Q: The target is the uncharacterized FAD-binding protein C1783.01 from Schizosaccharomyces pombe: YGIFAAPILDVRVLTNPGAVKRTYNLCLDISKYPLLEGKDWKIGGSFGIMPPNSDAEVLHLAHLLKIPQHELYVTKVLRTNGGRWPTIWGEDKPRCLYTSLYHIFKWCSDFISKPPTKSLIRLLAEHTLNPVEKSVLLALSDFRQDESYCRICTQSCVTLPDILEAFPSCHPPVDHLISALPQLMPRWYSISNDPSLANKRLEMAFTVQEYHSPNGQSRTGICTGFLEDLALAFLKARHDGSLANKKFTVPMFRGVQQNPFAK

The starting antibody Fv, with heavy (HC) and light (LC) chains each numbered sequentially, is: VH: EVQLVQSGAEVKKPGESLRISCKGSGYSFTFYWMHWVRQAPGQGLEWMGIIYPGDSDTGYNQKFKGRVTISADKSISTAYLQWSSLKASDTAMYYCARLGRDFWKASYPFDYWGQGTLVTVSS VL: AIQLTQSPSSLSASVGDRVTITCSATSSVRYMHWYLQKPGQSPQLLIYDASNRATGVPDRFSGSGSGTDFTLKISRVEAEDVGVYYCQQYSSEPLTFGQGTKVEIK

Here is the predicted structure of the unmutated complex.
Amino acid sequence: YGIFAAPILDVRVLTNPGAVKRTYNLCLDISKYPLLEGKDWKIGGSFGIMPPNSDAEVLHLAHLLKIPQHELYVTKVLRTNGGRWPTIWGEDKPRCLYTSLYHIFKWCSDFISKPPTKSLIRLLAEHTLNPVEKSVLLALSDFRQDESYCRICTQSCVTLPDILEAFPSCHPPVDHLISALPQLMPRWYSISNDPSLANKRLEMAFTVQEYHSPNGQSRTGICTGFLEDLALAFLKARHDGSLANKKFTVPMFRGVQQNPFAK
Amino acid sequence: EVQLVQSGAEVKKPGESLRISCKGSGYSFTFYWMHWVRQAPGQGLEWMGIIYPGDSDTGYNQKFKGRVTISADKSISTAYLQWSSLKASDTAMYYCARLGRDFWKASYPFDYWGQGTLVTVSS
Amino acid sequence: AIQLTQSPSSLSASVGDRVTITCSATSSVRYMHWYLQKPGQSPQLLIYDASNRATGVPDRFSGSGSGTDFTLKISRVEAEDVGVYYCQQYSSEPLTFGQGTKVEIK
Repeated sequence: YGIFAAPILDVRVLTNPGAVKRTYNLCLDISKYPLLEGKDWKIGGSFGIMPPNSDAEVLHLAHLLKIPQHELYVTKVLRTNGGRWPTIWGEDKPRCLYTSLYHIFKWCSDFISKPPTKSLIRLLAEHTLNPVEKSVLLALSDFRQDESYCRICTQSCVTLPDILEAFPSCHPPVDHLISALPQLMPRWYSISNDPSLANKRLEMAFTVQEYHSPNGQSRTGICTGFLEDLALAFLKARHDGSLANKKFTVPMFRGVQQNPFAK
Repeated sequence: EVQLVQSGAEVKKPGESLRISCKGSGYSFTFYWMHWVRQAPGQGLEWMGIIYPGDSDTGYNQKFKGRVTISADKSISTAYLQWSSLKASDTAMYYCARLGRDFWKASYPFDYWGQGTLVTVSS
Repeated sequence: AIQLTQSPSSLSASVGDRVTITCSATSSVRYMHWYLQKPGQSPQLLIYDASNRATGVPDRFSGSGSGTDFTLKISRVEAEDVGVYYCQQYSSEPLTFGQGTKVEIK
């Protein structure tokens, strides 16, 4: 199945203002979703959302990598060896992609939700000019010990931007970096209604995932943060009477549809 | 076309201040690192330091730290190397060099060099 | 600091000779570059990242090596190849050059 831009029909806030958790209900229009013959949506089935990185995170990463703004948006032709580049399924066939660094960082590369791998940290060390900074990164990437890596990188929720900020002499080449970063993966949600009975409208609920950076700053999960931003923008447009002039869409696709009550 | 044009030769006395310049043209000046390299008479090449003109991020060879200042004025696409008090041992040819950058596949060579500025410091 | 030692320090060659210049580093180098400084001129990039020829460099120039040992070769030297050849590391501050190899043509 391809990625479908599902319009948001409605948003409900399910938690009170100031609550510890923030939970929303989204109603999505799936009436135009291309279904295979003989298949339909079912209550309790699943669907995936393809969350992008925020523009703020993409621009911040570009600044840290010292990428000129005009180069960020330039269309390039990339050859893939298959199985790596912007597919949910990891295609095995080589192809040419027409894309930009912005699109790669926005939609394809996961540089926020997971700590850098030891192999990525080794790449960063090889491109770090300050000898003291380089020695620290080499120690973090040492395969013979995991204690420092686990304490610093995984337990403290360190991201690639956090490392680039902490190690200012680190200037990795972008092609190596993109090859070493994991792909953004879909996030899976349960369908809370029966869209075949509800005029092809899909309802789902989500709770904003929060965590703290090494500096103690509050951060949101990529997908639930993205969905909250859309939800709040939709609610603002509805309040302001501008909803008809704007489109709010969620990039989604159909998952496995299992309905234990259908048989 | 990429060009690095340096200021003219200088004859100075010990203790005097000096600022020499390197004007970059034919490229986006603020998006390429600029290095300074010196060559004493009859000697080899010696790296002095680096600047990123876009944010003035600057680094120095420890040998020259505290003796020179590297700066840039991005409004006129010009990098500077400055001494507050020259010594006779500062007599050398000084080159600016641009760091080649294909940030897609970086390899970090000095791809374009200025013509050099001869600084002579003698009593 | 990573020290780079070139061998030989100087050589004299006839047109058509094969010339080999080595560069040895005191520790591993990720990016090694070669420059030629012709008499009275600024240095110019010759080989980057050990083995890639810069734009406009003839195919008689080649580079190889990794880690601590690097080599520049001229398969058939020409009169315009006179000058001082420098290797340069871009892996750790301070950035350093080799002491240079002076090539003269008889």

A: All structures and binding effects here come from computation rather than measurement.

Q: What does HC Lys105→Gln / LC Ser91→Tyr do in the first round?

A: HC Lys105 grazes target Asp175, while LC Ser91 brushes target Thr128, Leu129 and Lys134. The calculation strongly disfavors the pair, so the starting design remains the template. No reliable binding geometry emerges to explain why.

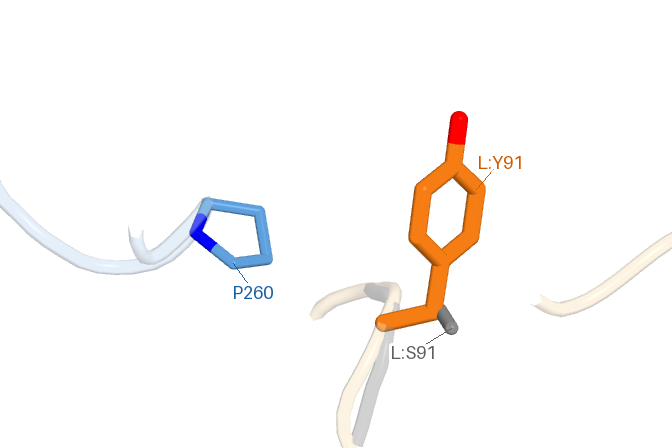
LC Ser91→Tyr with target Pro260, showing the old side chain in gray, the new in orange and the target in blue. Only one of the repeated predictions is pictured each time, with dashes for its possible hydrogen bonds; a bond that most other predictions lack is treated as absent in the text.

Q: What about HC Tyr108→Trp?

A: This CDR-H3 tyrosine hydrogen-bonds to the backbone of target His171. Tryptophan is heavily disfavored. The antibody's placement becomes uncertain, perhaps because the larger ring fits poorly.

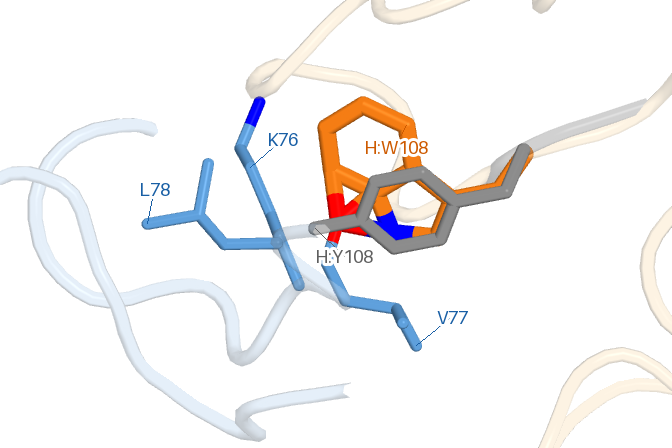
HC Tyr108→Trp with target Lys76, Val77 and Leu78.

Q: And HC Phe103→Tyr / Lys105→Arg?

A: In CDR-H3, Phe103 rests against target Ile67, Pro68 and Glu71 and shares a backbone hydrogen bond with Val174; HC Lys105 hardly reaches target Asp175. The calculation favors this pair, which becomes the template.

HC Tyr103 keeps those contacts, adds packing against target Lys76, Leu101 and Val174, and hydrogen-bonds to Glu71 and Lys76. HC Arg105 forms a salt bridge with target Asp175. The added hydroxyl, arginine's longer reach or both could be responsible.

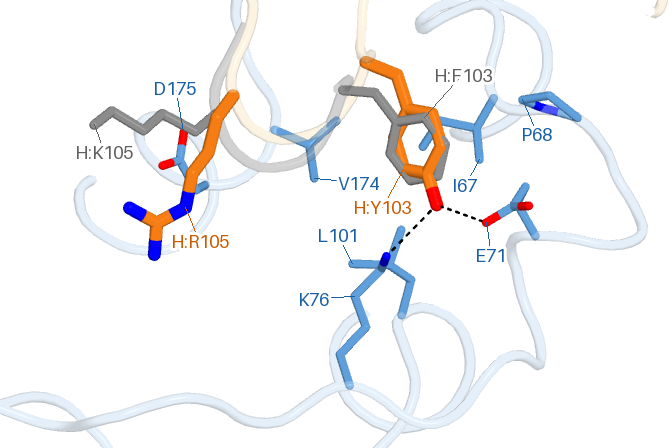
HC Phe103→Tyr / Lys105→Arg with target Glu71, Lys76, Leu101 and Asp175.

Q: How does HC Trp33→His / Tyr103→Phe fare?

A: Trp33 in CDR-H1 lies against target Lys66 and His171, and HC Tyr103 makes the bonds just described. This variant is probably disfavored, and the template stands.

Histidine keeps both neighbors, but phenylalanine drops the hydrogen bonds to target Glu71 and Lys76. Salt bridges also vanish, from HC Asp55 and Asp57 to target Lys66 and from HC Arg105 to target Asp175, so lost polar contacts may be the cost.

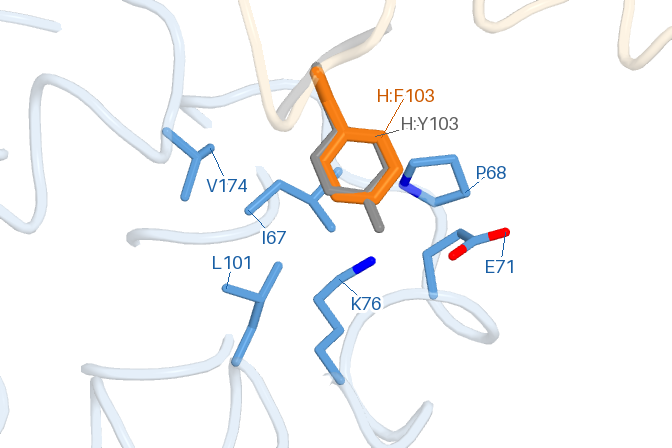
HC Tyr103→Phe with target Ile67, Pro68, Glu71 and Lys76.

Q: What happens with HC Asp57→Asn / Tyr103→Phe?

A: Asp57 in CDR-H2 pairs with the charge of target Lys66, while HC Tyr103 bonds to target Glu71 and Lys76. The combination is sharply disfavored and yields no dependable complex. Neutral asparagine cannot form a salt bridge, which may matter alongside the missing hydroxyl.

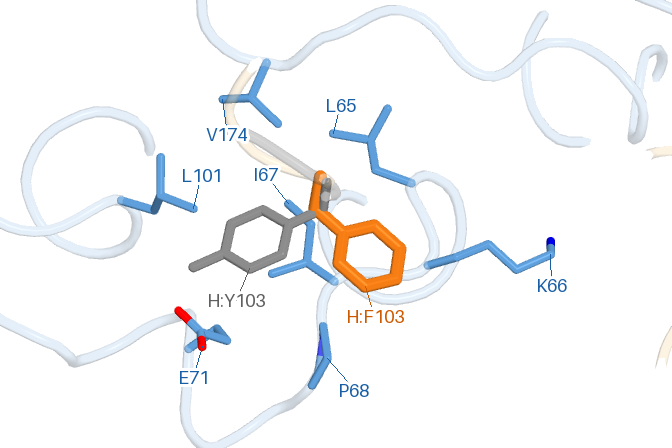
HC Tyr103→Phe with target Lys66, Ile67, Glu71 and Leu101.

Q: And HC Tyr103→Phe / Arg105→Leu?

A: The old side chains make polar contacts with target Glu71, Lys76 and Asp175. The calculation strongly disfavors replacing them and cannot place the antibody with confidence. Two nonpolar side chains plausibly suit those charged neighbors poorly.

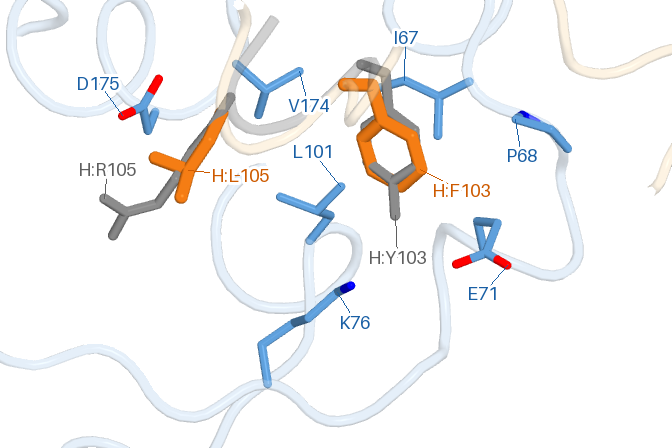
HC Tyr103→Phe / Arg105→Leu with target Glu71, Lys76 and Asp175.

Q: What comes of HC Phe31→Asp / Trp104→Phe / Ala106→Gly?

A: Phe31 in CDR-H1 touches target Pro68 and His70. Trp104 in CDR-H3 sits among target Lys76, Leu78, Leu101, Val174, Asp175 and Ile178, and HC Ala106 skims target Pro173. The trio is favored, and all three edits enter the template.

HC Asp31 retains only target Pro68. HC Phe104 loses target Ile178 but keeps the other neighbors and the backbone bonds to Val174 and Asp175, while HC Gly106 still skims target Pro173. These contacts don't explain the gain, though smaller residues might let CDR-H3 settle more easily.

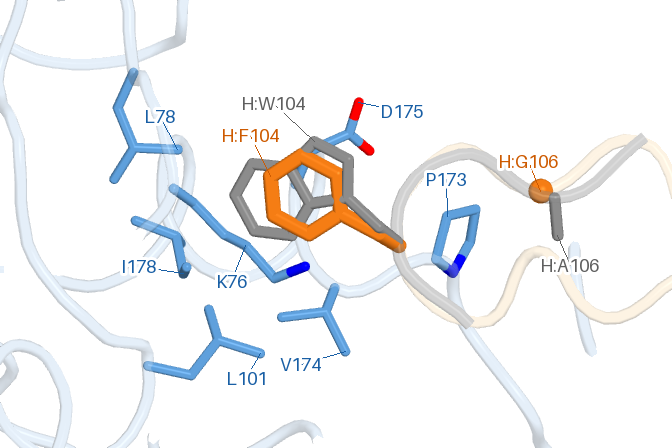
HC Trp104→Phe / Ala106→Gly with target Leu78, Leu101, Pro173 and Ile178.

Q: How about HC Asp31→Phe / Gly106→Glu?

A: The aspartate meets target Pro68, and the glycine lies at the edge of target Pro173. This pair is disfavored by a wide margin, with no trustworthy structure. Since earlier templates accommodate HC Phe31, the bulk and charge of glutamate are the likelier problem, though that edit isn't isolated.

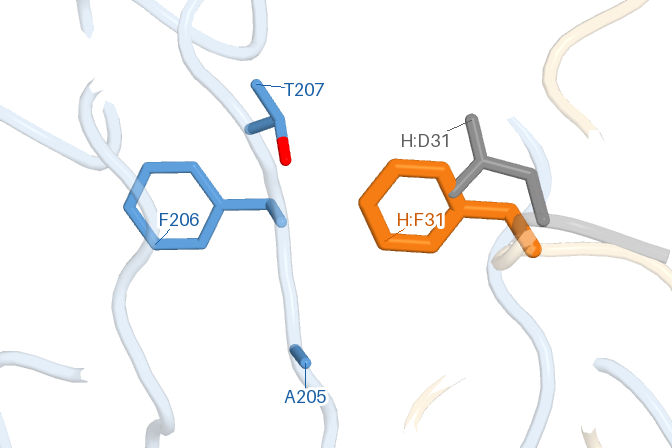
HC Asp31→Phe with target Ala205, Phe206 and Thr207.

Q: And HC Asp31→Phe / Tyr52→His?

A: HC Asp31 contacts target Pro68, and Tyr52 in CDR-H2 leans on target Lys66. The calculation heavily disfavors the change and leaves the binding mode unresolved. Histidine may cover the lysine's hydrocarbon stem less well, but either edit could contribute.

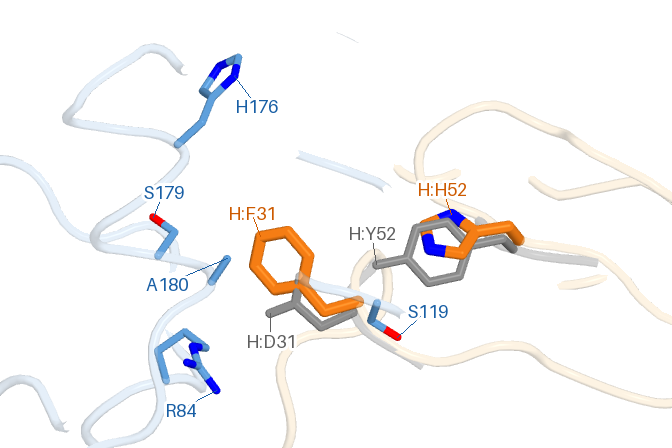
HC Asp31→Phe / Tyr52→His with target Arg84, Ser119 and His176.

Q: What does LC Glu93→Tyr do?

A: This CDR-L3 glutamate lies against target Leu129, and their backbones hydrogen-bond. Tyrosine is favored by the calculation and joins the template.

The antibody shifts. LC Tyr93 contacts target His127 and Leu129 and makes backbone-mediated bonds with Glu126 and Lys134. HC Trp47, in the framework, and HC Ile50 now also meet target Leu129, and HC Tyr52 bonds to the backbone of target Lys66. Better burial of the leucine may help outweigh what HC Tyr103 gives up: contact with target Pro68 and hydrogen bonds to Glu71 and Lys76.

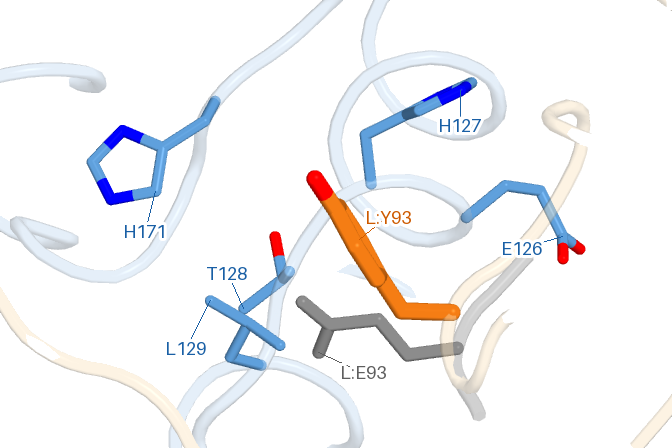
LC Glu93→Tyr with target Glu126, His127 and Leu129.

Q: What about LC Ser91→Phe / Tyr93→Lys?

A: LC Ser91 now grazes target Glu126 and His127, while LC Tyr93 spans target His127 and Leu129. The pair is strongly disfavored.

LC Phe91 reaches target Glu126 and Lys134, but LC Lys93 holds only target Leu129. The antibody moves, drawing HC Trp47 and Ile50 off that leucine and breaking a hydrogen bond from HC Asp57 to target His171. Those losses likely outweigh the new contacts.

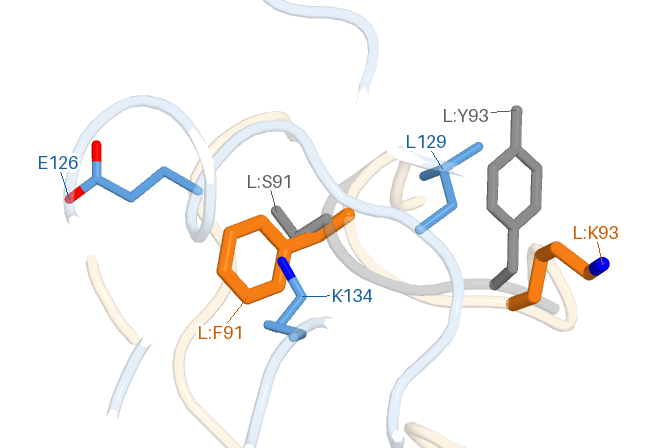
LC Ser91→Phe / Tyr93→Lys with target Glu126, Leu129 and Lys134.

Q: How does HC Trp33→Asp / Tyr52→Asp / Tyr103→Arg turn out?

A: The first two rings flank target Lys66, and the third contacts target Ile67, Glu71, Leu101 and Val174. The charged replacements are sharply disfavored, and no credible arrangement results. Charge presumably cannot substitute for aromatic packing, even with opposite charges nearby.

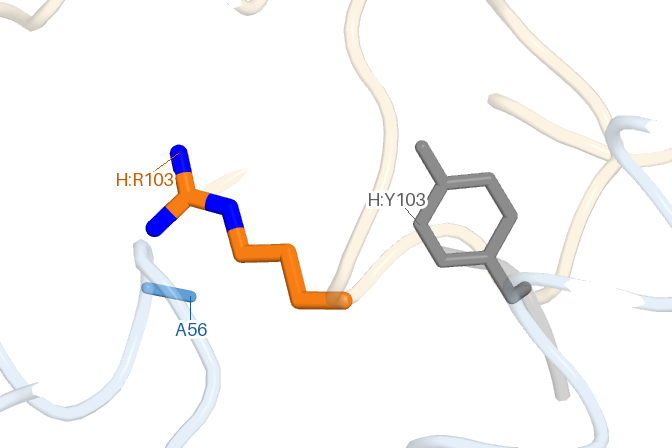
HC Tyr103→Arg with target Ala56.

Q: And HC Asp57→Leu?

A: The aspartate forms a salt bridge with target Lys66 and a hydrogen bond with His171. The calculation strongly disfavors leucine. Its contacts are uncertain, but it can make neither bond, which suggests the carboxylate matters, consistent with the asparagine round.

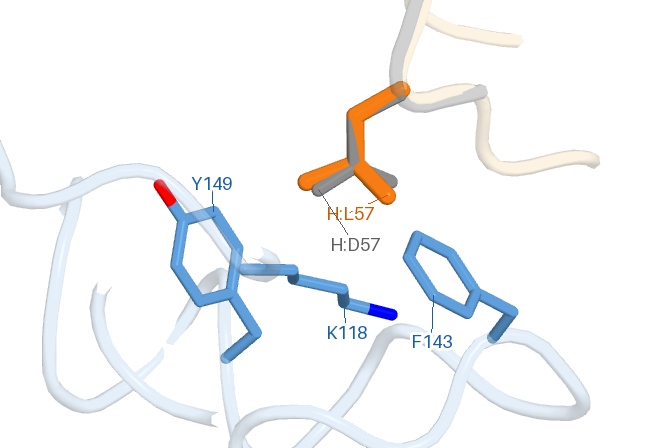
HC Asp57→Leu with target Lys118, Phe143 and Tyr149.

Q: What does LC Tyr93→Lys do alone?

A: The tyrosine engages target Glu126, His127, Leu129 and Lys134. Lysine is heavily disfavored, leaving the template unchanged.

Again the antibody shifts, the lysine holds only target Leu129, and HC Trp47 and Ile50 withdraw, although HC Tyr103 regains its side-chain hydrogen bonds. The loss therefore doesn't require LC Phe91, and the ring at LC position 93 appears to set how the antibody sits.

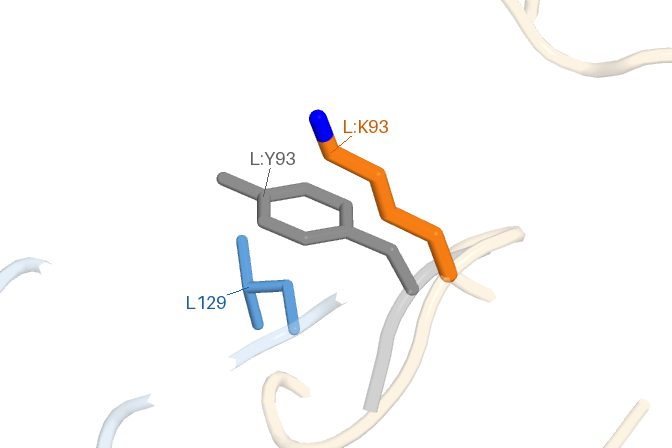
LC Tyr93→Lys with target Leu129.

Q: Which design is best overall?

A: The one carrying HC Phe31→Asp / Phe103→Tyr / Trp104→Phe / Lys105→Arg / Ala106→Gly and LC Glu93→Tyr. It is strongly favored over the start and has a confidently predicted interface: VH: EVQLVQSGAEVKKPGESLRISCKGSGYSFTDYWMHWVRQAPGQGLEWMGIIYPGDSDTGYNQKFKGRVTISADKSISTAYLQWSSLKASDTAMYYCARLGRDYFRGSYPFDYWGQGTLVTVSS VL: AIQLTQSPSSLSASVGDRVTITCSATSSVRYMHWYLQKPGQSPQLLIYDASNRATGVPDRFSGSGSGTDFTLKISRVEAEDVGVYYCQQYSSYPLTFGQGTKVEIK

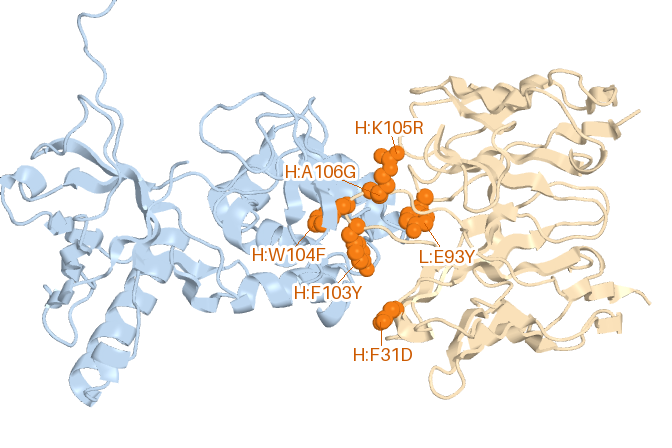
The final complex, with the target pale blue, the binder pale orange and side chains that differ from the start as orange spheres.

Q: What does this target want from a binder?

A: The predictions favor three anchors. Around target Lys66, they favor aromatic HC Trp33 and Tyr52 beside acidic HC Asp55 and Asp57, with the clearest evidence for Asp57. Against the hydrophobic surface of target Ile67, Leu78, Leu101 and Val174, they favor the rings of HC Tyr103 and Phe104. At target His127 and Leu129, they favor LC Tyr93, supported by hydrophobic HC Trp47 and Ile50.

HC Asp31, Arg105 and Gly106 are favored only as parts of combinations, and Arg105 ends up near target Arg79, a like charge, without its earlier salt bridge. The predictions argue against charge at LC position 93, removing the acid at HC 57, tryptophan at HC 108, and trading the heavy chain's contact rings together for charged side chains.